Designing an antibody Fv against a Corynebacterium DUF2218 domain-containing protein

Target sequence: MLYSHALVLTQRPARYGKQMAAHFAHKLETSWDGEMGTLLFVGRGKDCDDPRFAYEGTAVVTMTCVEQGLDIVIDAPEELLSRFEGVVVRHLVRFGASEDLAVTFEQKQRAE

Starting Fv, numbered sequentially along each chain: VH: QVQLQQSGPGLVKPSGTLSLTCAVSGASVSSAYAWSWVRQSPGRGLEWIGGILRSGSTFYSPSLKSRVTMSVDQPKNQFSLHLTSVTAADTAVYYCARREGLRLYWGQGTLVTVSS VL: DIQLTQSPSSLSVSVGDRVTITCRASQAIKFLLAWYQQKPGKAPKLLLYAAITLNSGVPSRFSGSGSGTDFTLTISSLQPEDFATYYCQHTSRKAFFGGGTKVEIK

In silico complex, binder last:
């Protein structure tokens, strides 16, 4: 089973992780504890009127402060990985525009 | 495929030091988001002992904090636990675990008995 | 720190029964809860994470619900291989566990 991973190089990982969690808190279940945060995207079915939720399944985005920056893991059905990579990239690039924040995902096989 | 192989003595004398090592194969020890040790006393539940993040930050259970250290040996690709001043209450199966996102991946466990 | 209280501590049940196990957190933890299954002599096996999300390869008879402080694991129709001990876990940098629920044959 595939998952998505990015290491976002920055001296301000906590700033961006907190900003991501705060941005989505009005629409999603989110968490942030100062070093780690999680975003929970729950689909409402393909017939949902709101296109932001018009999919099946659940995506979990985990963001963790590490020495080099912000480590991001996306756990989702394989057909949704690129969608949620796009969501994360668009928001972080916008939030980090002043330092030209680059976000590049790689899809990896799980260890099991 | 990432594998975790635990090693260390199965018997430790009271007041001694419990030392366990988790050897990682199939990936670098530095590639994991975090490493943890968890123990389970015979017939009892799971107890988180502590962990170390990729950043090097360590977090220990408050009840064990004064007696526990954890370390990563990157050249040997190993993650280790040291617990000092052991008593019979420290008899347990000890598990190393690799953290990836919200998931834990477990070693096979090592029974450590604290006895004279 | 977060304390997790599981109920019941044990169950005696039959194959085919609907099984419900609860986990209560001492403080709100939102959706940051995992469920593990453990058989004797084996390491714990992840069943669910993020309260409701089924781990790959876990049968659909397992489901999770809850958010905040009160969480439930449900087995809709117990199978012979489901006799085991079940643990909830708060998923943060610290991995606090509940006390466990032993599900055994009646």
């Amino acid at each position: 089973m595939l998952y998505s991973h990015a290491l976002v190089l920055t001296q301000r990982p906590a700033r961006y992780g907190k900003q991501m969690a705060a941005h989505f808190a009005h629409k999603l279940e989110t968490s942030w504890d100062g070093e780690m945060g999680t975003l929970l995207f729950v689909g409402r079915g393909k017939d949902c009127d709101d296109p932001r939720f018009a999919y099946e399944g659940t995506a979990v985005v985990t963001m963790t402060c590490v020495e080099q920056g912000l480590d991001i893991v996306i756990d989702a059905p394989e057909e949704l990985l690129s969608r949620f990579e796009g969501v994360v990239v668009r928001h972080l690039v916008r939030f980090g525009a002043s330092e030209d924040l680059a976000v590049t995902f790689e899809q990896k096989q799980r260890a099991e | 495929q990432v594998q975790l192989q635990q090693s260390g003595p199965g018997l430790v004398k009271p007041s001694g030091t419990l030392s366990l090592t988790c050897a990682v194969s199939g990936a670098s020890v530095s590639s994991a988001y975090a490493w943890s040790w968890v123990r389970q006393s015979p017939g009892r539940g799971l107890e988180w002992i502590g962990g170390i993040l990729r950043s090097g930050s360590t977090f220990y259970s408050p009840s064990l904090k004064s007696r526990v250290t954890m370390s990563v040996d990157q050249p040997k690709n190993q993650f280790s636990l040291h617990l000092t001043s052991v008593t019979a209450a420290d008899t347990a199966v000890y598990y190393c675990a690799r953290r990836e996102g919200l998931r834990l991946y477990w070693g096979q466990g090592t029974l450590v008995t604290v006895s004279s | 720190d977060i304390q997790l209280t599981q109920s019941p501590s044990s169950l005696s049940v039959s194959v085919g029964d609907r099984v419900t196990i609860t986990c209560r957190a001492s403080q709100a933890i939102k959706f940051l809860l995992a469920w593990y299954q453990q058989k004797p002599g084996k390491a714990p096996k992840l069943l669910l994470y993020a309260a409701i999300t089924l781990n790959s390869g876990v049968p659909s008879r397992f489901s999770g619900s809850g958010s905040g402080t009160d969480f439930t694991l449900t087995i809709s129709s117990l199978q012979p291989e489901d006799f085991a001990t079940y643990y909830c876990q708060h998923t943060s940098r610290k991995a606090f566990f509940g006390g466990g629920t032993k599900v055994e044959i009646k």

Everything said here about structures and binding comes from computational prediction, not measurement.

The first mutant carried heavy-chain Leu102→Tyr in CDR-H3, where the leucine packed against target Val60. The swap was computed to be unfavorable, and the starting design remained the template. No reliable pose emerged, but a larger, more polar ring may fit poorly beside that valine.

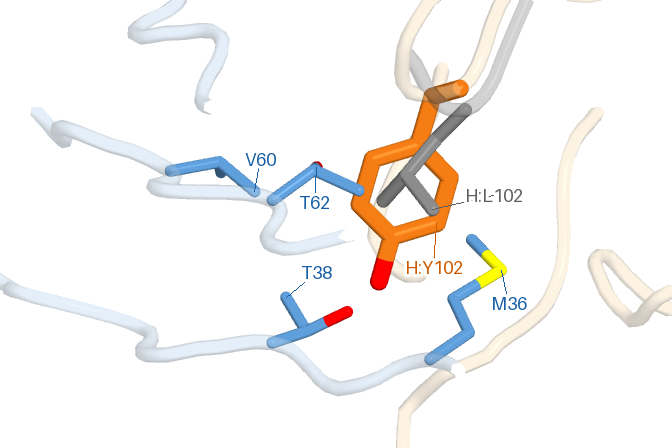
Heavy-chain Leu102→Tyr near target Val60 and Thr62, with the old side chain gray, the new one orange and target residues blue. Dashes in these pictures mark polar contacts in a single prediction; only those that persist from model to model count as bonds in the text.

Heavy-chain Gly101→Arg was paired with light-chain Phe31→Leu. The glycine grazed target Thr62 and Val73, while the CDR-L1 phenylalanine lay against target Glu29, Thr30, Thr38 and Leu40. This pair was computed to be strongly unfavorable. The binder's placement became uncertain, and either added bulk or the missing ring could have been responsible.

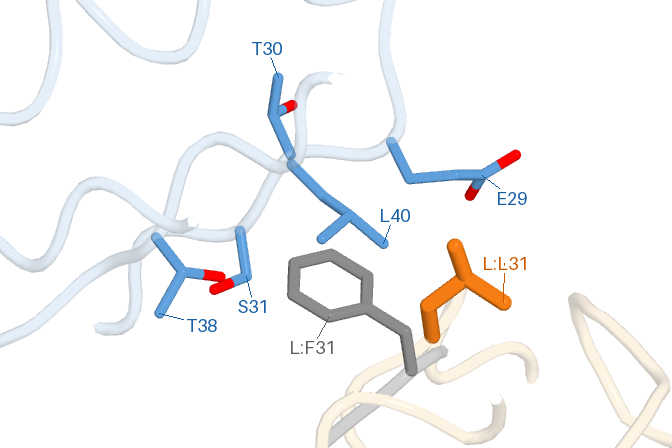
Light-chain Phe31→Leu with target Glu29, Thr30, Thr38 and Leu40.

Light-chain Phe31→Asn changed that same ring alone. It was computed to be highly unfavorable, with no dependable pose. A small polar amide probably could not cover the target's strand surface as a broad aromatic face did.

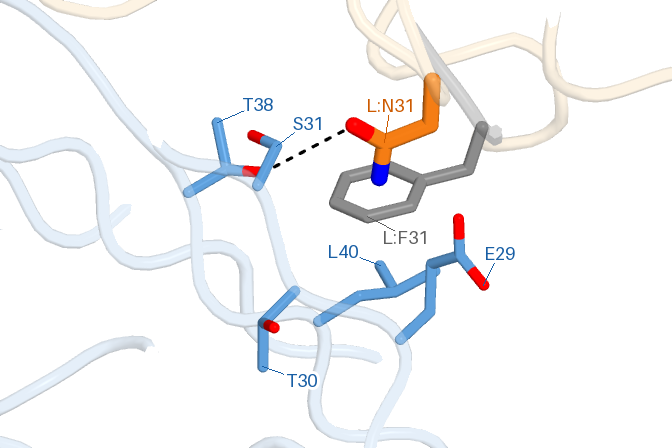
Light-chain Phe31→Asn with target Glu29, Thr30, Thr38 and Leu40.

Next came heavy-chain Arg103→Ala with light-chain Arg93→His. The former arginine made a salt bridge to target Asp75 and rested against the like-charged target Arg110; the latter bridged to target Asp33 and Glu35. Together the swaps were computed to be very unfavorable, leaving the pose unresolved. Removing positive charge opposite two acidic sites was a plausible cause, though their shares could not be separated.

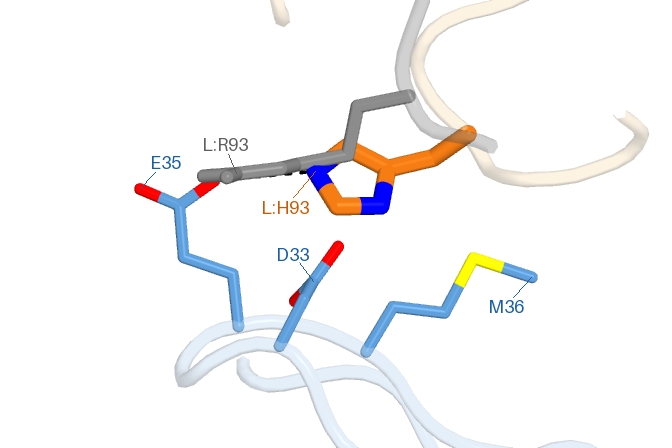
Light-chain Arg93→His beside target Asp33, Glu35 and Met36.

Heavy-chain Tyr33→Arg and Gly101→Ala replaced a CDR-H1 ring that packed on target Met36 and Thr64, along with the lightly touching CDR-H3 glycine. The mutant was computed to be unfavorable and could not be placed reliably. Arginine may be a poor partner for methionine, but the alanine could also have contributed.

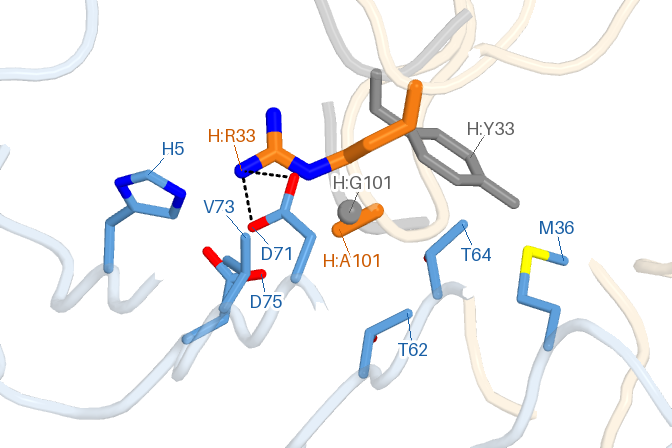
Heavy-chain Tyr33→Arg and Gly101→Ala near target Met36, Thr62, Thr64 and Val73.

Heavy-chain Arg103→Tyr altered the partner of target Asp75, while light-chain Leu32→Val shortened a side chain that brushed target Ser31 and Thr38. The combination was computed to be strongly unfavorable, again without a trustworthy pose. Tyrosine cannot form a salt bridge, although the valine might equally have been at fault.

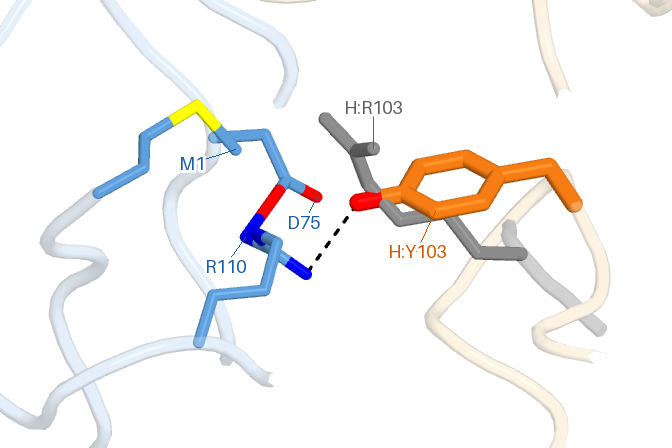
Heavy-chain Arg103→Tyr beside target Asp75 and Arg110.

Light-chain Leu32→Gly removed that leucine side chain, and its faint contacts, with no accompanying swap. This was computed to be highly unfavorable, and no clear pose remained. Such slight contacts did not explain the loss; perhaps the leucine supported CDR-L1 and its neighboring phenylalanine.

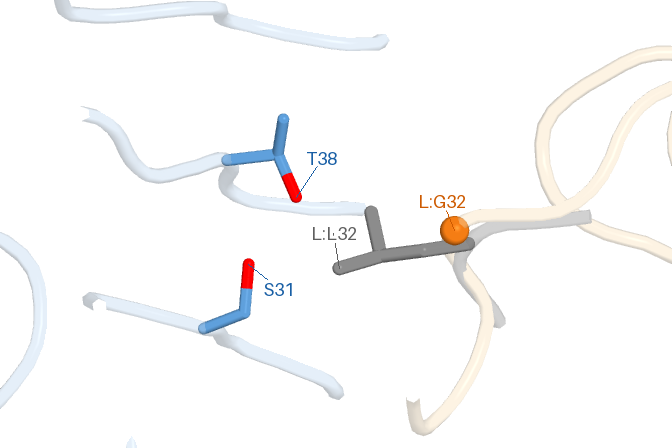
Light-chain Leu32→Gly near target Ser31 and Thr38.

Heavy-chain Gly101→Val added a branched side chain where glycine had skimmed target Thr62 and Val73. It was computed to be about neutral, so the template stayed. The valine packed on target Met36 and Thr62, and light-chain Ile52 reached target Leu40. There was evidently room for a modest side chain, but extra contact brought no clear benefit.

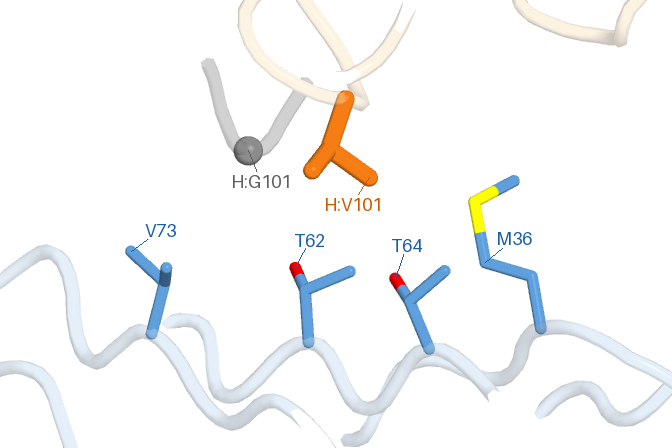
Heavy-chain Gly101→Val among target Met36, Thr62, Thr64 and Val73.

Heavy-chain Phe59→Leu, at a CDR-H2 position without steady target contact, accompanied light-chain Arg93→Lys, at the salt bridges to target Asp33 and Glu35. The pair was computed to be strongly favorable and became the template. The leucine stayed clear of the target, and the lysine only grazed the two acids. However, heavy-chain Tyr33 now hydrogen-bonded to target Asp33, heavy-chain Arg54 bonded to the backbone of target Cys65, and light-chain Leu32 packed on target Ser31. Packing was lost between heavy-chain Tyr105 and target Glu112, and between light-chain Tyr49 and target Asp75. The interface seemed to have resettled, though neither swap could be credited alone.

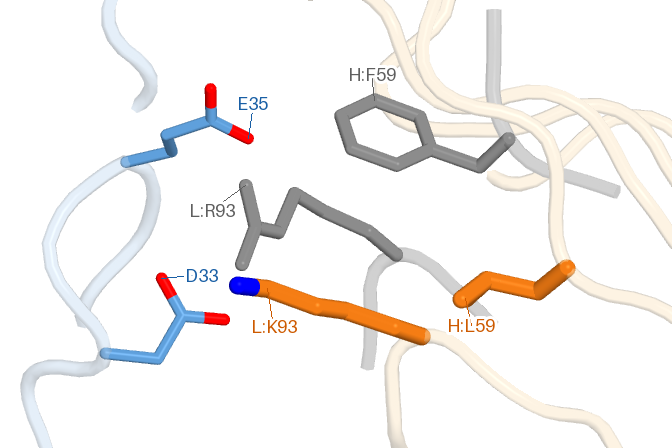
Light-chain Arg93→Lys and heavy-chain Phe59→Leu, with target Asp33 and Glu35.

Heavy-chain Trp35→Gln changed a CDR-H1 residue with no persistent target contact. Computed to be favorable, it was carried into the template. The glutamine made no steady contact either, so any benefit was presumably indirect, perhaps through the seating of nearby loops.

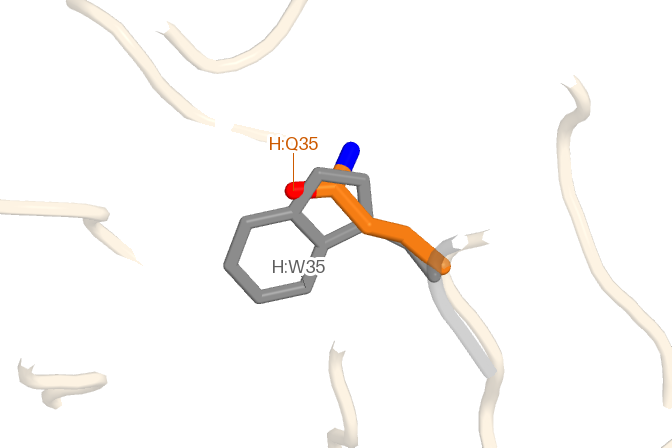
Heavy-chain Trp35→Gln, with no target residue close enough to draw.

Heavy-chain Ser31→Asn was combined with heavy-chain Tyr33→Phe. The serine had no regular target partner, whereas the tyrosine hydrogen-bonded to target Asp33 and packed on target Glu35 and Met36. The result was computed to be very unfavorable. The asparagine brushed target Gln68, and the phenylalanine kept only the methionine contact. Losing the hydroxyl was the likelier cause, although it was not tested separately.

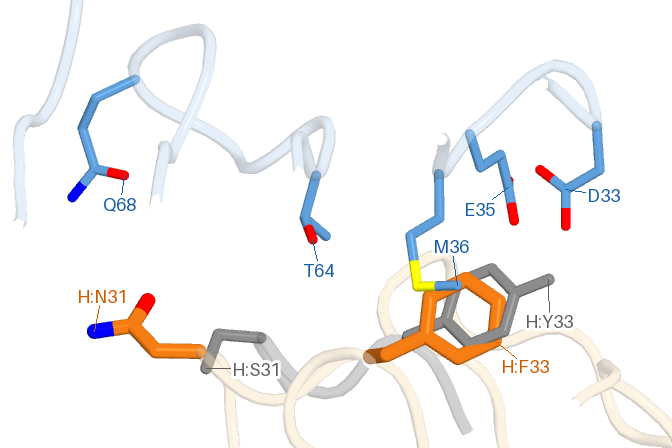
Heavy-chain Tyr33→Phe and Ser31→Asn near target Asp33, Glu35, Met36 and Gln68.

Another mutant joined heavy-chain Tyr105→Pro to light-chain Phe31→Asn. The tyrosine just reached target Arg110, while the phenylalanine covered target Glu29, Thr30, Ser31, Thr38 and Leu40. These swaps were computed to be strongly unfavorable and gave no settled pose. The asparagine had been damaging by itself earlier, so little could be inferred about the proline.

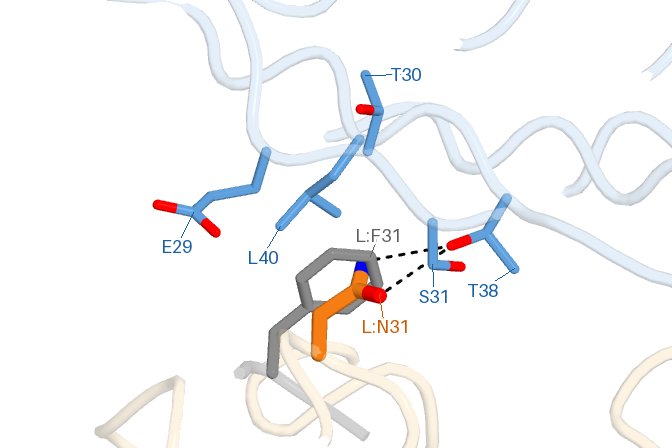
Light-chain Phe31→Asn with target Glu29, Thr30, Ser31, Thr38 and Leu40.

Heavy-chain Ser31→Gly came with light-chain Thr53→Val. The serine lacked steady target contact, and the CDR-L2 threonine leaned on target Val60. This mutant was computed to be favorable, and both swaps entered the template. The valine packed on target Thr58 as well as Val60, the glycine grazed target Val66, and heavy-chain Arg54 gained packing on target Cys65. A methyl in place of a hydroxyl plausibly suited the nonpolar patch, though the glycine may also have helped.

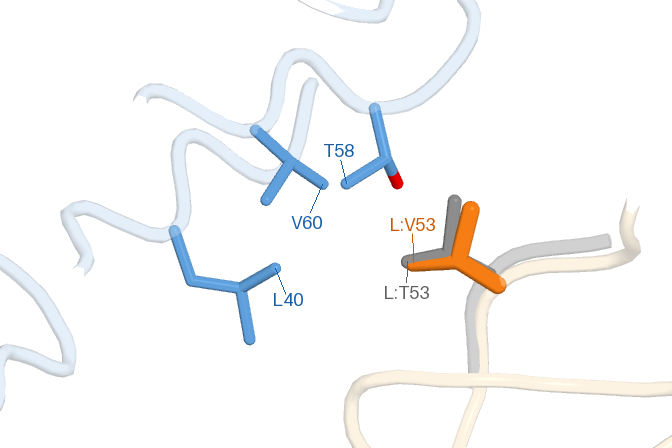
Light-chain Thr53→Val near target Leu40, Thr58 and Val60.

Light-chain Ile52→Lys put a charge where isoleucine had glanced off target Val42. It was computed to make little difference and was not kept. The lysine touched that valine just as lightly. Light-chain Ser67 gained a hydrogen bond to target Glu29, while heavy-chain Arg54 lost packing on target Val66. The position was probably peripheral enough to accept either side chain.

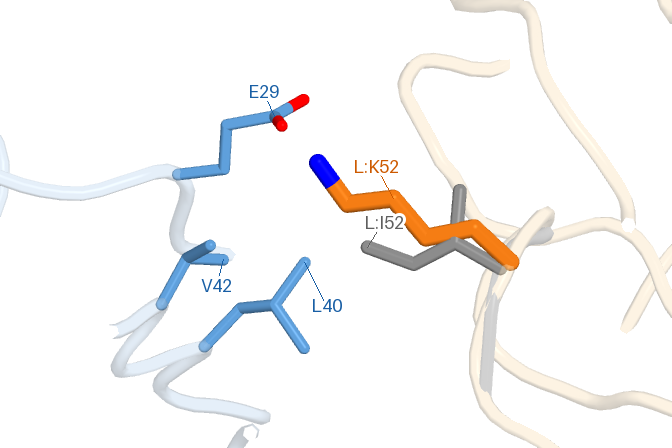
Light-chain Ile52→Lys near target Glu29, Leu40 and Val42.

Heavy-chain Tyr33→Ser was tried with light-chain Tyr49→Trp. The former tyrosine bonded to target Asp33 and packed there and on target Glu35, Met36 and Thr64; the latter, a framework residue, rested on target Val60. The pair was computed to be highly unfavorable. The serine retained only faint contact with target Met36 and Thr64. The tryptophan added packing on target Asp75, heavy-chain Leu102 met target Thr38, and heavy-chain Tyr105 hydrogen-bonded to target Arg110. Serine was probably too short to replace the tyrosine, though the bulkier tryptophan may have shared the blame.

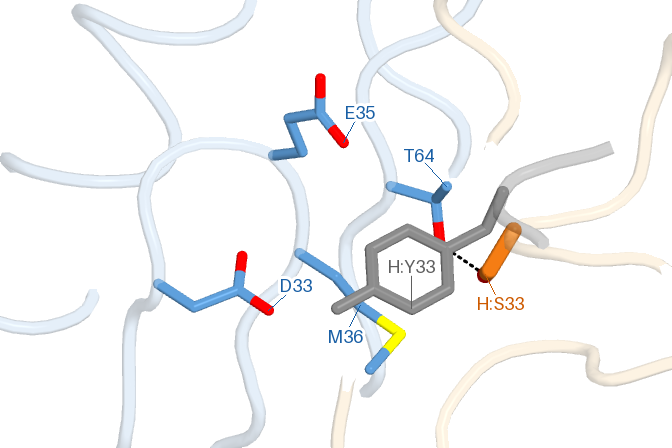
Heavy-chain Tyr33→Ser with target Asp33, Glu35, Met36 and Thr64.

The best design therefore carried heavy-chain Ser31→Gly, Trp35→Gln and Phe59→Leu, plus light-chain Thr53→Val and Arg93→Lys. It was computed to be far more favorable than the start, with a confidently modelled interface.

Final Fv: VH: QVQLQQSGPGLVKPSGTLSLTCAVSGASVSGAYAQSWVRQSPGRGLEWIGGILRSGSTLYSPSLKSRVTMSVDQPKNQFSLHLTSVTAADTAVYYCARREGLRLYWGQGTLVTVSS VL: DIQLTQSPSSLSVSVGDRVTITCRASQAIKFLLAWYQQKPGKAPKLLLYAAIVLNSGVPSRFSGSGSGTDFTLTISSLQPEDFATYYCQHTSKKAFFGGGTKVEIK

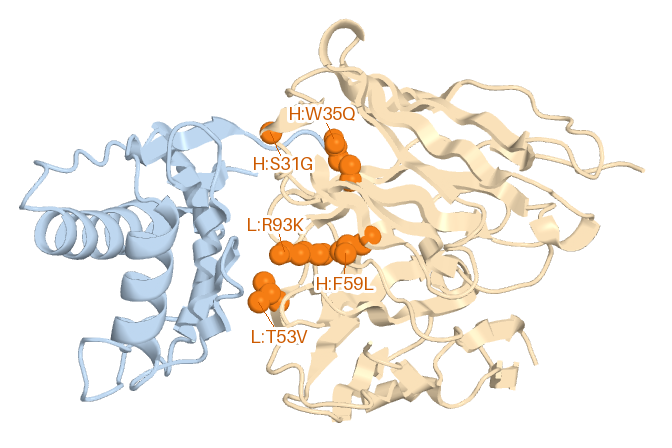
The final complex, with the target pale blue, the binder pale orange and side chains that differ from the start as orange spheres.

Overall, the predictions favored an aromatic ring at light-chain 31 over target Thr38 and Leu40, with leucine beside it at light-chain 32. They favored tyrosine at heavy-chain 33, packing on target Met36 and bonding to target Asp33, and arginine at heavy-chain 103 opposite target Asp75, although neither position was changed alone. Light-chain Tyr49 and Val53 supplied nonpolar packing on target Val60, while heavy-chain Arg54 and light-chain Lys30 bonded to the target's backbone. Light-chain 93 did not need its salt bridges, and glutamine was preferred to tryptophan at heavy-chain 35, away from the target. The predictions argued against shrinking light-chain 31 or 32, placing tyrosine at heavy-chain 102, or assuming that more contacts meant a better design.